The target was a polymerase beta nucleotidyltransferase domain-containing protein from Thermofilum. Its site was a largely helical, hydrophobic surface, edged by loops and charged side chains.

Target sequence: MLDGSSKGRRPFAVSGELRERVLSQLKAALEARREVLLAVAFGSFVERSLARDVDVAVYLPGGADILEAAAYAEGLSRKLSKLVGLPVDVVVLNFAGEGLLMRAMLKGRPLVVRDLRLATGLYLLALEVRNVFVLGEPK

Starting minibinder: MKIILIKILNNLSPDEIFDKYVKKWGLDDEDKHALAKVLVKKLMGEIDKEEVKEEINKIIKKHPDNEIKKKQMEKLLKLID

Structure prediction before any mutation:
Amino acid sequence: MLDGSSKGRRPFAVSGELRERVLSQLKAALEARREVLLAVAFGSFVERSLARDVDVAVYLPGGADILEAAAYAEGLSRKLSKLVGLPVDVVVLNFAGEGLLMRAMLKGRPLVVRDLRLATGLYLLALEVRNVFVLGEPK
Amino acid sequence: MKIILIKILNNLSPDEIFDKYVKKWGLDDEDKHALAKVLVKKLMGEIDKEEVKEEINKIIKKHPDNEIKKKQMEKLLKLID
Repeated sequence: MLDGSSKGRRPFAVSGELRERVLSQLKAALEARREVLLAVAFGSFVERSLARDVDVAVYLPGGADILEAAAYAEGLSRKLSKLVGLPVDVVVLNFAGEGLLMRAMLKGRPLVVRDLRLATGLYLLALEVRNVFVLGEPK
Repeated sequence: MKIILIKILNNLSPDEIFDKYVKKWGLDDEDKHALAKVLVKKLMGEIDKEEVKEEINKIIKKHPDNEIKKKQMEKLLKLID
């Protein structure tokens, strides 16, 4: 394989027991961080029986600087990876493009929901983006 | 379009995202609260699509003459499918 880092990692099997144990650990760790307003696990770890990493999307308080958010996500990825013993990749929803928003909010497994309206707003927005971008609705 | 979406998400408080999105849907405050609760339960996997439909229909029936609300709720049901 000649691909990038995530595709170069050895895949691992995802049993139901492993998935629930890891998601429980991630939930507890992310709930302890009051700045994490929403957290969602997504990607192959929650969707399939084979994964190369654990994808986690987080929503941070508004007005965040993009470079500070990226540094936060990198540090959090390292801490969560150590916690669960698997590669964890944290991304920031505040700066999501349409694809990430849809994957996290429509196919993801929520871990932390501090505010009903935030979660609902992002979910509605993801549904609208899917309708326009994926289902071919006229613009 | 991507750039506009990112700016909107980063510049709004959590409450503002929902309220701005549904601003013209004809919902009163009780309706907004009920809708947020049912959609979060769906997001959390606590209820299925048919249960969401039941709850949305209750929101419609509270004011059956509210055609704006009815239209928007029916559009939402199609989006959820």

Every structure and binding effect here was computed, and only experiments could confirm them. All mutations were in the binder, and each mutant was compared with the baseline, the best design so far.

## Mutant 1

Phenylalanine 18 to serine with leucine 79 to alanine gave a predicted loss in binding. In helix 2, the ring had packed against target Arg117, Thr120, Gly121 and Leu124; serine only grazed Arg117, and that missing bulk probably mattered. Alanine kept a backbone hydrogen bond to target Arg130, and the binder shifted.

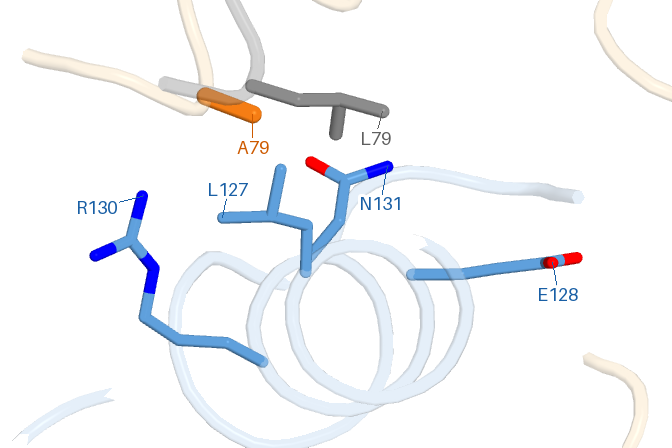
Leucine 79 to alanine near target Leu127, Arg130 and Asn131, with the old side chain gray, the new one orange and target residues blue. Each close-up shows one of several predicted models, with close polar atoms joined by dashes; the text goes by what most predictions agree on, which may be fewer bonds.

## Mutant 2

Asparagine 10 to phenylalanine with aspartate 19 to glutamate left predicted binding about the same. Position 10, in helix 1, lost its backbone hydrogen bond to target Gly63 but still packed on Phe95. Glutamate preserved the salt bridge to target Arg117.

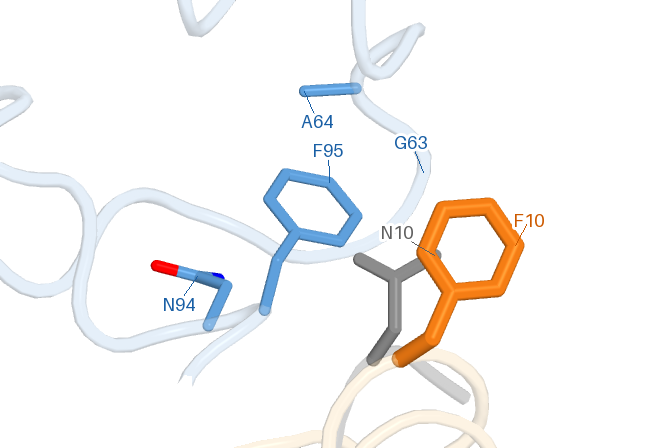
Asparagine 10 to phenylalanine near target Gly63, Asn94 and Phe95.

## Mutant 3

Valine 40 to arginine with methionine 44 to glutamate was predicted to diminish binding sharply. These helix 3 residues had rested on target Leu116 and Pro110, respectively. The mutant could not be placed reliably, so a mismatch between its charges and that nonpolar patch was only a possible explanation.

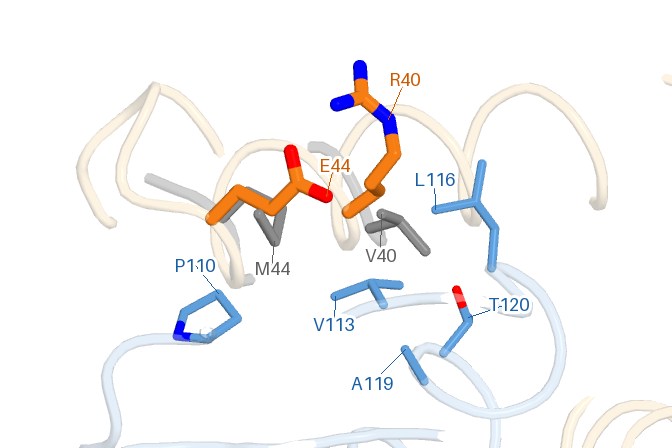
Valine 40 to arginine and methionine 44 to glutamate near target Pro110 and Leu116.

## Mutant 4

Asparagine 10 to glutamate with proline 14 to asparagine brought a predicted loss. Glutamate made no lasting contact, and asparagine only brushed target Leu118, where proline had packed. Both polar replacements seemed poorly suited to hydrophobic neighbors.

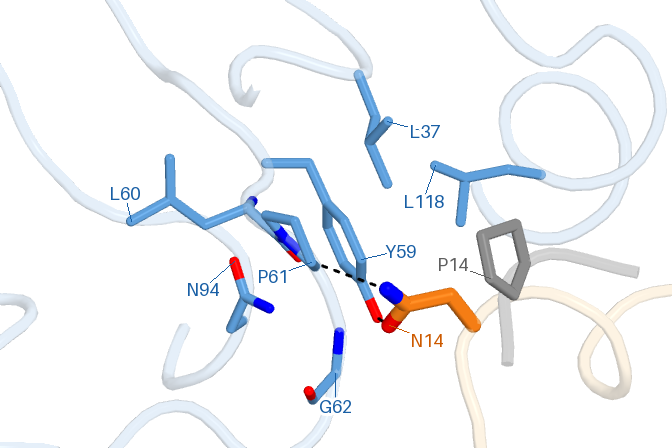
Proline 14 to asparagine near target Leu37, Tyr59 and Leu118.

## Mutant 5

With phenylalanine 18 to tyrosine and methionine 44 to glutamate, predicted binding held steady. Tyrosine packed only on target Arg117, glutamate still lay against target Pro110, and the binder shifted. This tolerance of glutamate pointed toward arginine 40 as the likelier problem in mutant 3.

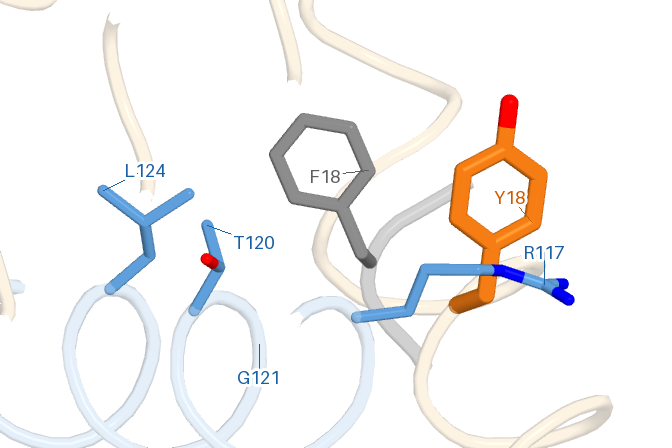
Phenylalanine 18 to tyrosine near target Arg117, Thr120 and Leu124.

## Mutant 6

Leucine 9 to lysine with aspartate 15 to leucine was predicted to diminish binding. Leucine 9 had packed on target Leu125 and bonded through its backbone to Tyr59; lysine did neither, and the binder moved. That apparently outweighed position 15 exchanging a like-charge encounter with target Asp115 for packing on Arg117 and Leu118.

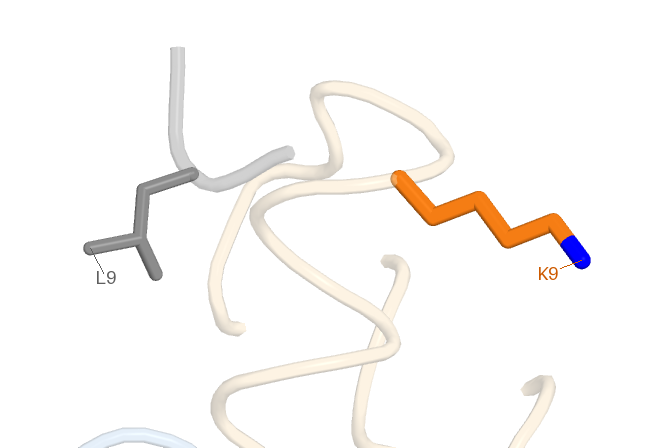
Leucine 9 to lysine, with the old binder overlaid on the new pose.

## Mutant 7

Aspartate 29 to glutamate with lysine 42 to arginine gave a large predicted gain and became the baseline. Both lengthened a helix 3 side chain while keeping its charge, yet glutamate merely grazed target Arg117, and arginine, like lysine, hardly reached target Tyr123. Those contacts explained little. Added packing by helix 1 on target Gly97 and Leu125 may have helped.

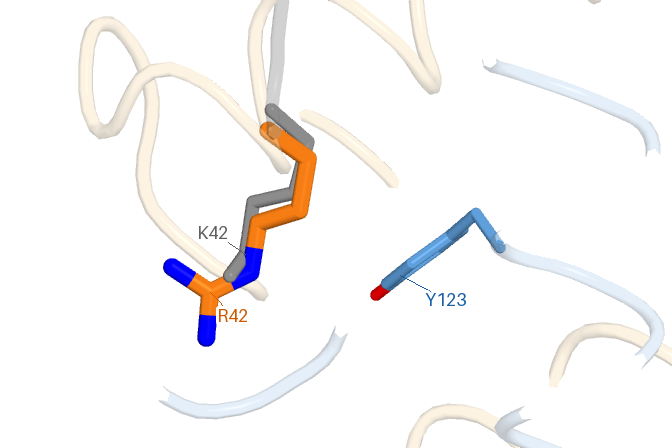
Lysine 42 to arginine beside target Tyr123.

## Mutant 8

Asparagine 10 to phenylalanine with leucine 43 to methionine produced a predicted loss. In this baseline, asparagine hydrogen-bonded to target Gly63, Ala64 and Asn94; phenylalanine only packed on Phe95. Methionine traded target Met105 for Ala119 and Tyr123. Since mutant 2 had tolerated this phenylalanine, either methionine or the changed setting could have been responsible.

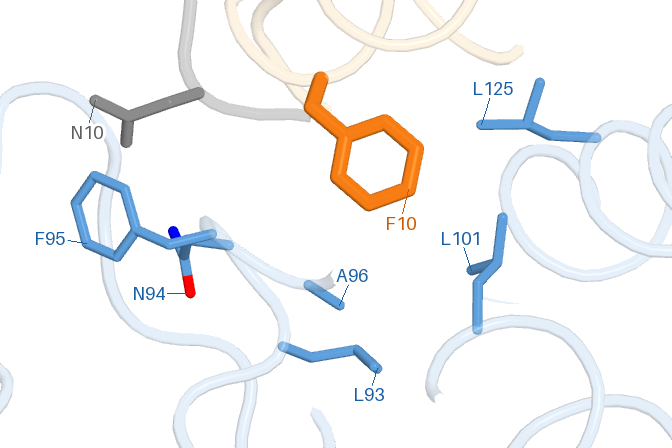
Asparagine 10 to phenylalanine near target Asn94 and Phe95, with the old binder overlaid on the new pose.

## Mutant 9

Methionine 1 to leucine with lysine 32 to isoleucine was predicted to diminish binding greatly. The terminal residue left target Glu98 for Phe133, and position 32 lost its faint touch on target Arg117. The binder's Asp19 also lost its salt bridge to Arg117, suggesting effects beyond the mutated positions.

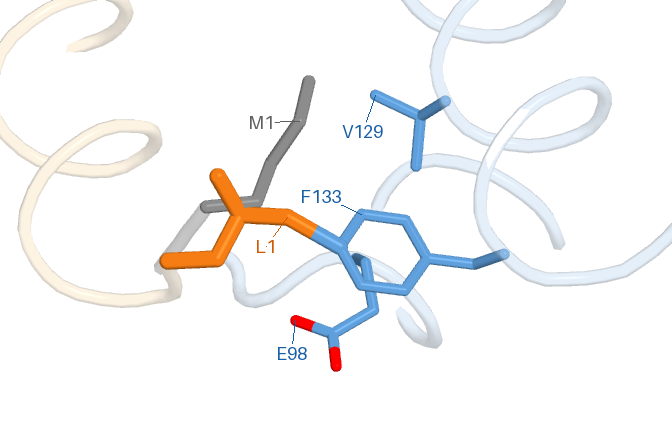
Methionine 1 to leucine near target Glu98 and Phe133.

## Mutant 10

For isoleucine 8 to valine with valine 40 to threonine, the result was a predicted loss. The shorter residue at position 8 no longer reached target Leu125, and other helix 1 contacts disappeared. Threonine's new hydrogen bonds to target Thr120 and the Leu116 backbone apparently could not compensate.

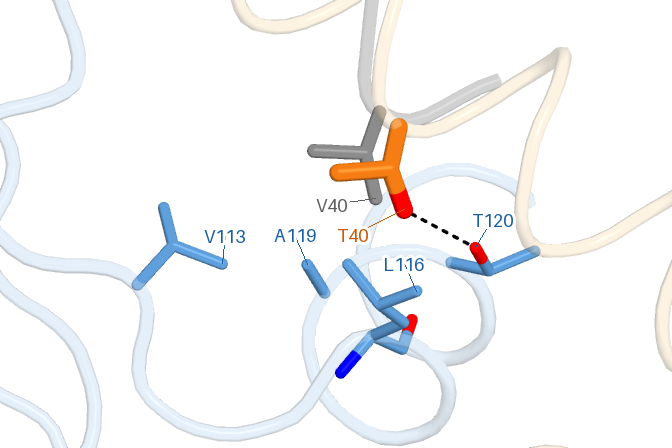
Valine 40 to threonine near target Leu116 and Thr120.

## Mutant 11

Lysine 2 to glutamate with isoleucine 6 to threonine made little predicted difference. Position 2 exchanged a backbone hydrogen bond to target Glu98 for a like-charge approach, while position 6 still only skimmed target Asn94. Both seemed peripheral in this baseline.

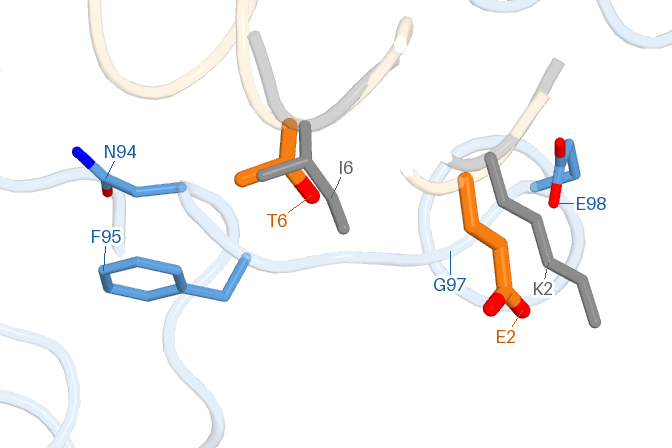
Lysine 2 to glutamate and isoleucine 6 to threonine near target Asn94, Phe95 and Glu98.

## Mutant 12

Lysine 2 to phenylalanine with methionine 44 to leucine caused a large predicted loss. Leucine stayed on target Pro110. The ring settled on target Gly97 and Glu98, perhaps crowding out the binder's Met1 and Leu5, which lost contacts there.

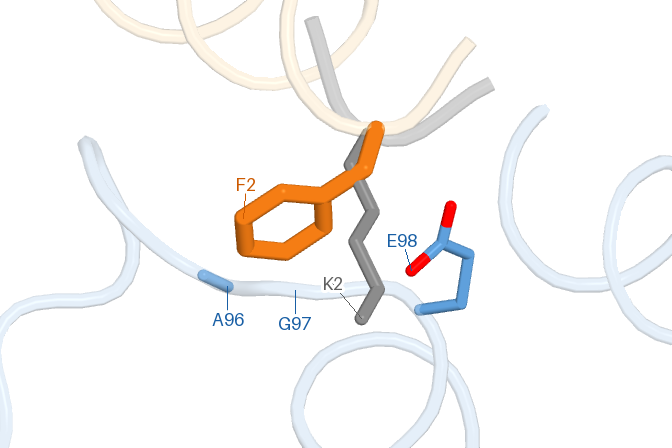
Lysine 2 to phenylalanine near target Gly97 and Glu98.

## Mutant 13

Leucine 5 to glutamine with methionine 44 to tyrosine was predicted to diminish binding. Leucine had nestled among target Gly97, Glu98, Leu101 and Leu125, whereas polar glutamine found no stable contact. Losing that hydrophobic anchor probably outweighed tyrosine's added reach to target Val113.

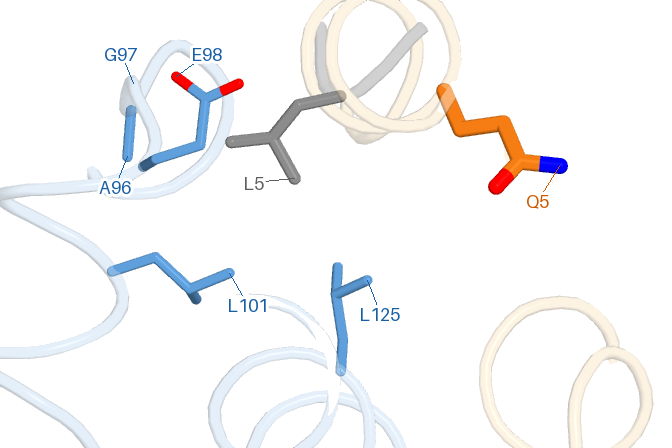
Leucine 5 to glutamine near target Gly97, Glu98, Leu101 and Leu125.

## Mutant 14

Asparagine 10 to lysine with phenylalanine 18 to tyrosine led to a steep predicted loss. Tyrosine retained the packing on target Arg117 and Thr120. Lysine, however, gave up asparagine's hydrogen bonds to the target loops, and the binder shifted, making the long, charged residue the likelier cause.

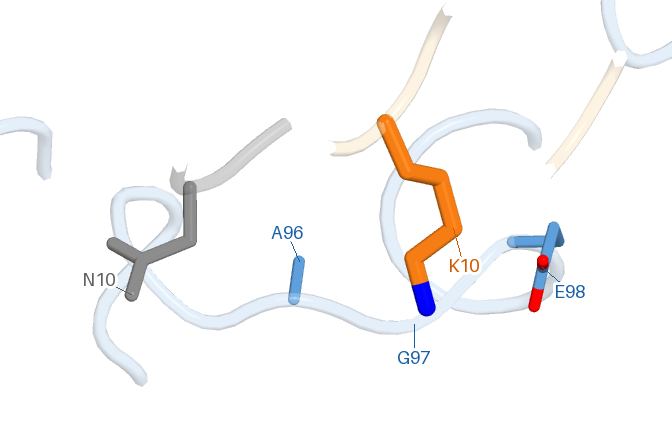
Asparagine 10 to lysine near target Ala96, Gly97 and Glu98, with the old binder overlaid on the new pose.

## Mutant 15

Isoleucine 4 to tyrosine with aspartate 19 to glutamate was predicted to boost binding, and both were carried into the baseline. Neither residue at position 4 held a target contact. Glutamate kept the salt bridge to target Arg117, and the binder's Glu29 now joined it. That charge pairing may have helped, though neither mutation was tested alone.

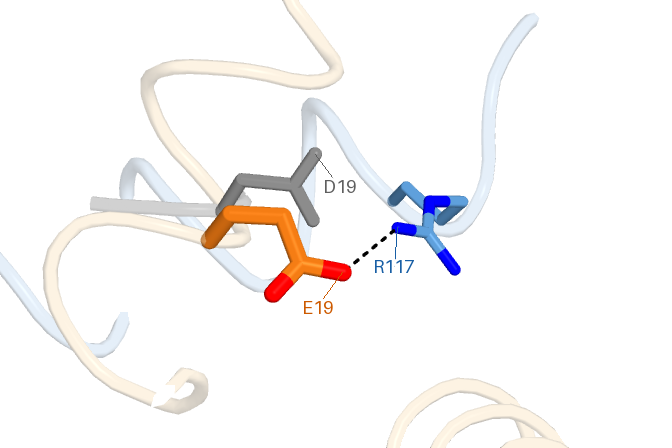
Aspartate 19 to glutamate beside target Arg117.

## Mutant 16

Lysine 7 to tyrosine with leucine 39 to methionine left predicted binding essentially unchanged. Position 7 stayed clear of the target. Flexible, nonpolar methionine kept leucine's packing on target Tyr123 and added Thr120.

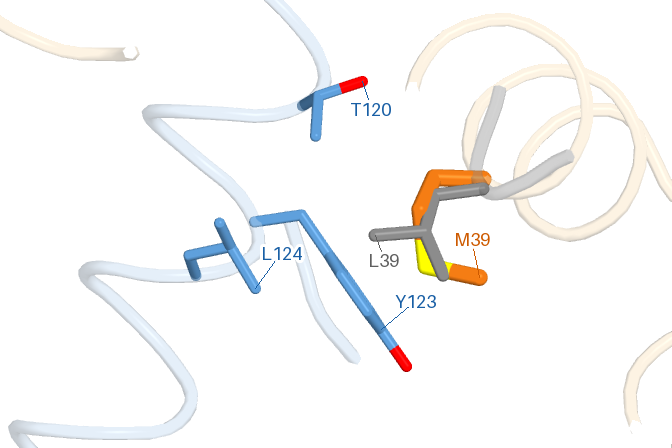
Leucine 39 to methionine near target Thr120, Tyr123 and Leu124.

## Mutant 17

Isoleucine 3 to phenylalanine with leucine 39 to methionine was neutral for predicted binding. Position 3 never engaged the target, and methionine again covered target Thr120 and Tyr123, suggesting that either hydrophobic residue served at position 39.

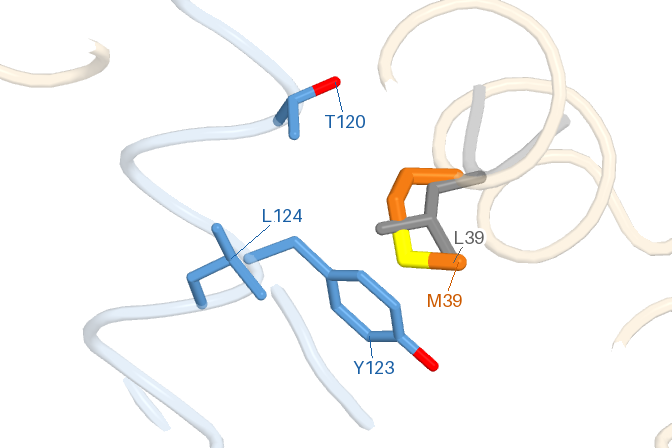
Leucine 39 to methionine beside target Thr120 and Tyr123.

## Mutant 18

Histidine 33 to aspartate with isoleucine 80 to leucine brought no clear change in predicted binding. Position 33 gained a salt bridge to target Arg117, and position 80 went from grazing target Tyr123 to packing on it. Arg117 may already have had enough acidic partners.

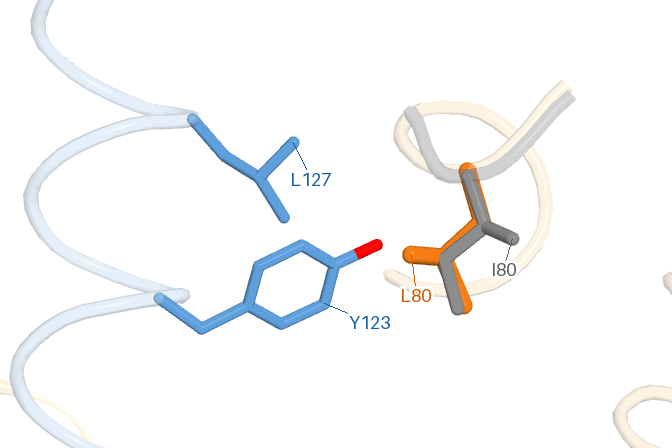
Isoleucine 80 to leucine near target Tyr123 and Leu127.

## The design and its target

The best design was mutant 15, with a large predicted gain over the start and a confidently modelled interface. It carried isoleucine 4 to tyrosine, aspartate 19 to glutamate, aspartate 29 to glutamate and lysine 42 to arginine.

Final sequence: MKIYLIKILNNLSPDEIFEKYVKKWGLDEEDKHALAKVLVKRLMGEIDKEEVKEEINKIIKKHPDNEIKKKQMEKLLKLID

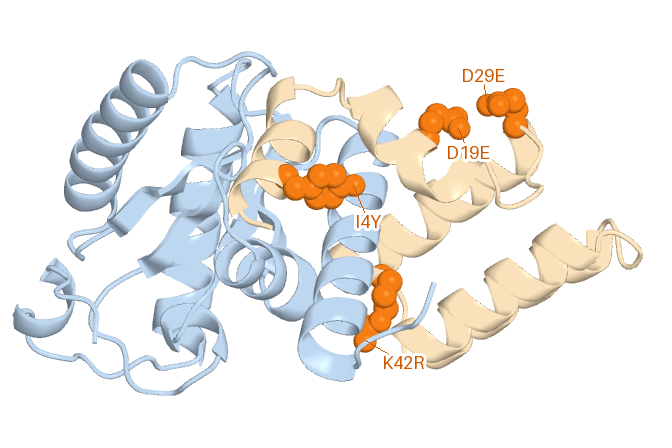
The final complex, with the target pale blue, the binder pale orange and side chains differing from the start as orange spheres.

Although mutations always came in pairs, the predictions favored a recognizable pattern. The binder's Leu5, Ile8 and Leu9 supplied hydrophobic bulk around target Leu125, and its Asn10 offered a small hydrogen-bonding partner to target Asn94. The binder's Pro14 covered target Leu118, an aromatic ring at position 18 lay against target Arg117, and Tyr21, never mutated, hydrogen-bonded to target Glu128. Acidic binder residues at positions 15, 19 and 29 paired with Arg117, while nonpolar ones at 39, 40 and 43 covered target Leu116 and Tyr123.

The predictions argued against shrinking those hydrophobic anchors or making them polar, against lysine or glutamate at binder position 10, and, more tentatively, against arginine at 40 or an aromatic ring at 2. Above all, they favored keeping helix 1 seated, since extra contacts elsewhere repeatedly failed to make up for disturbing it.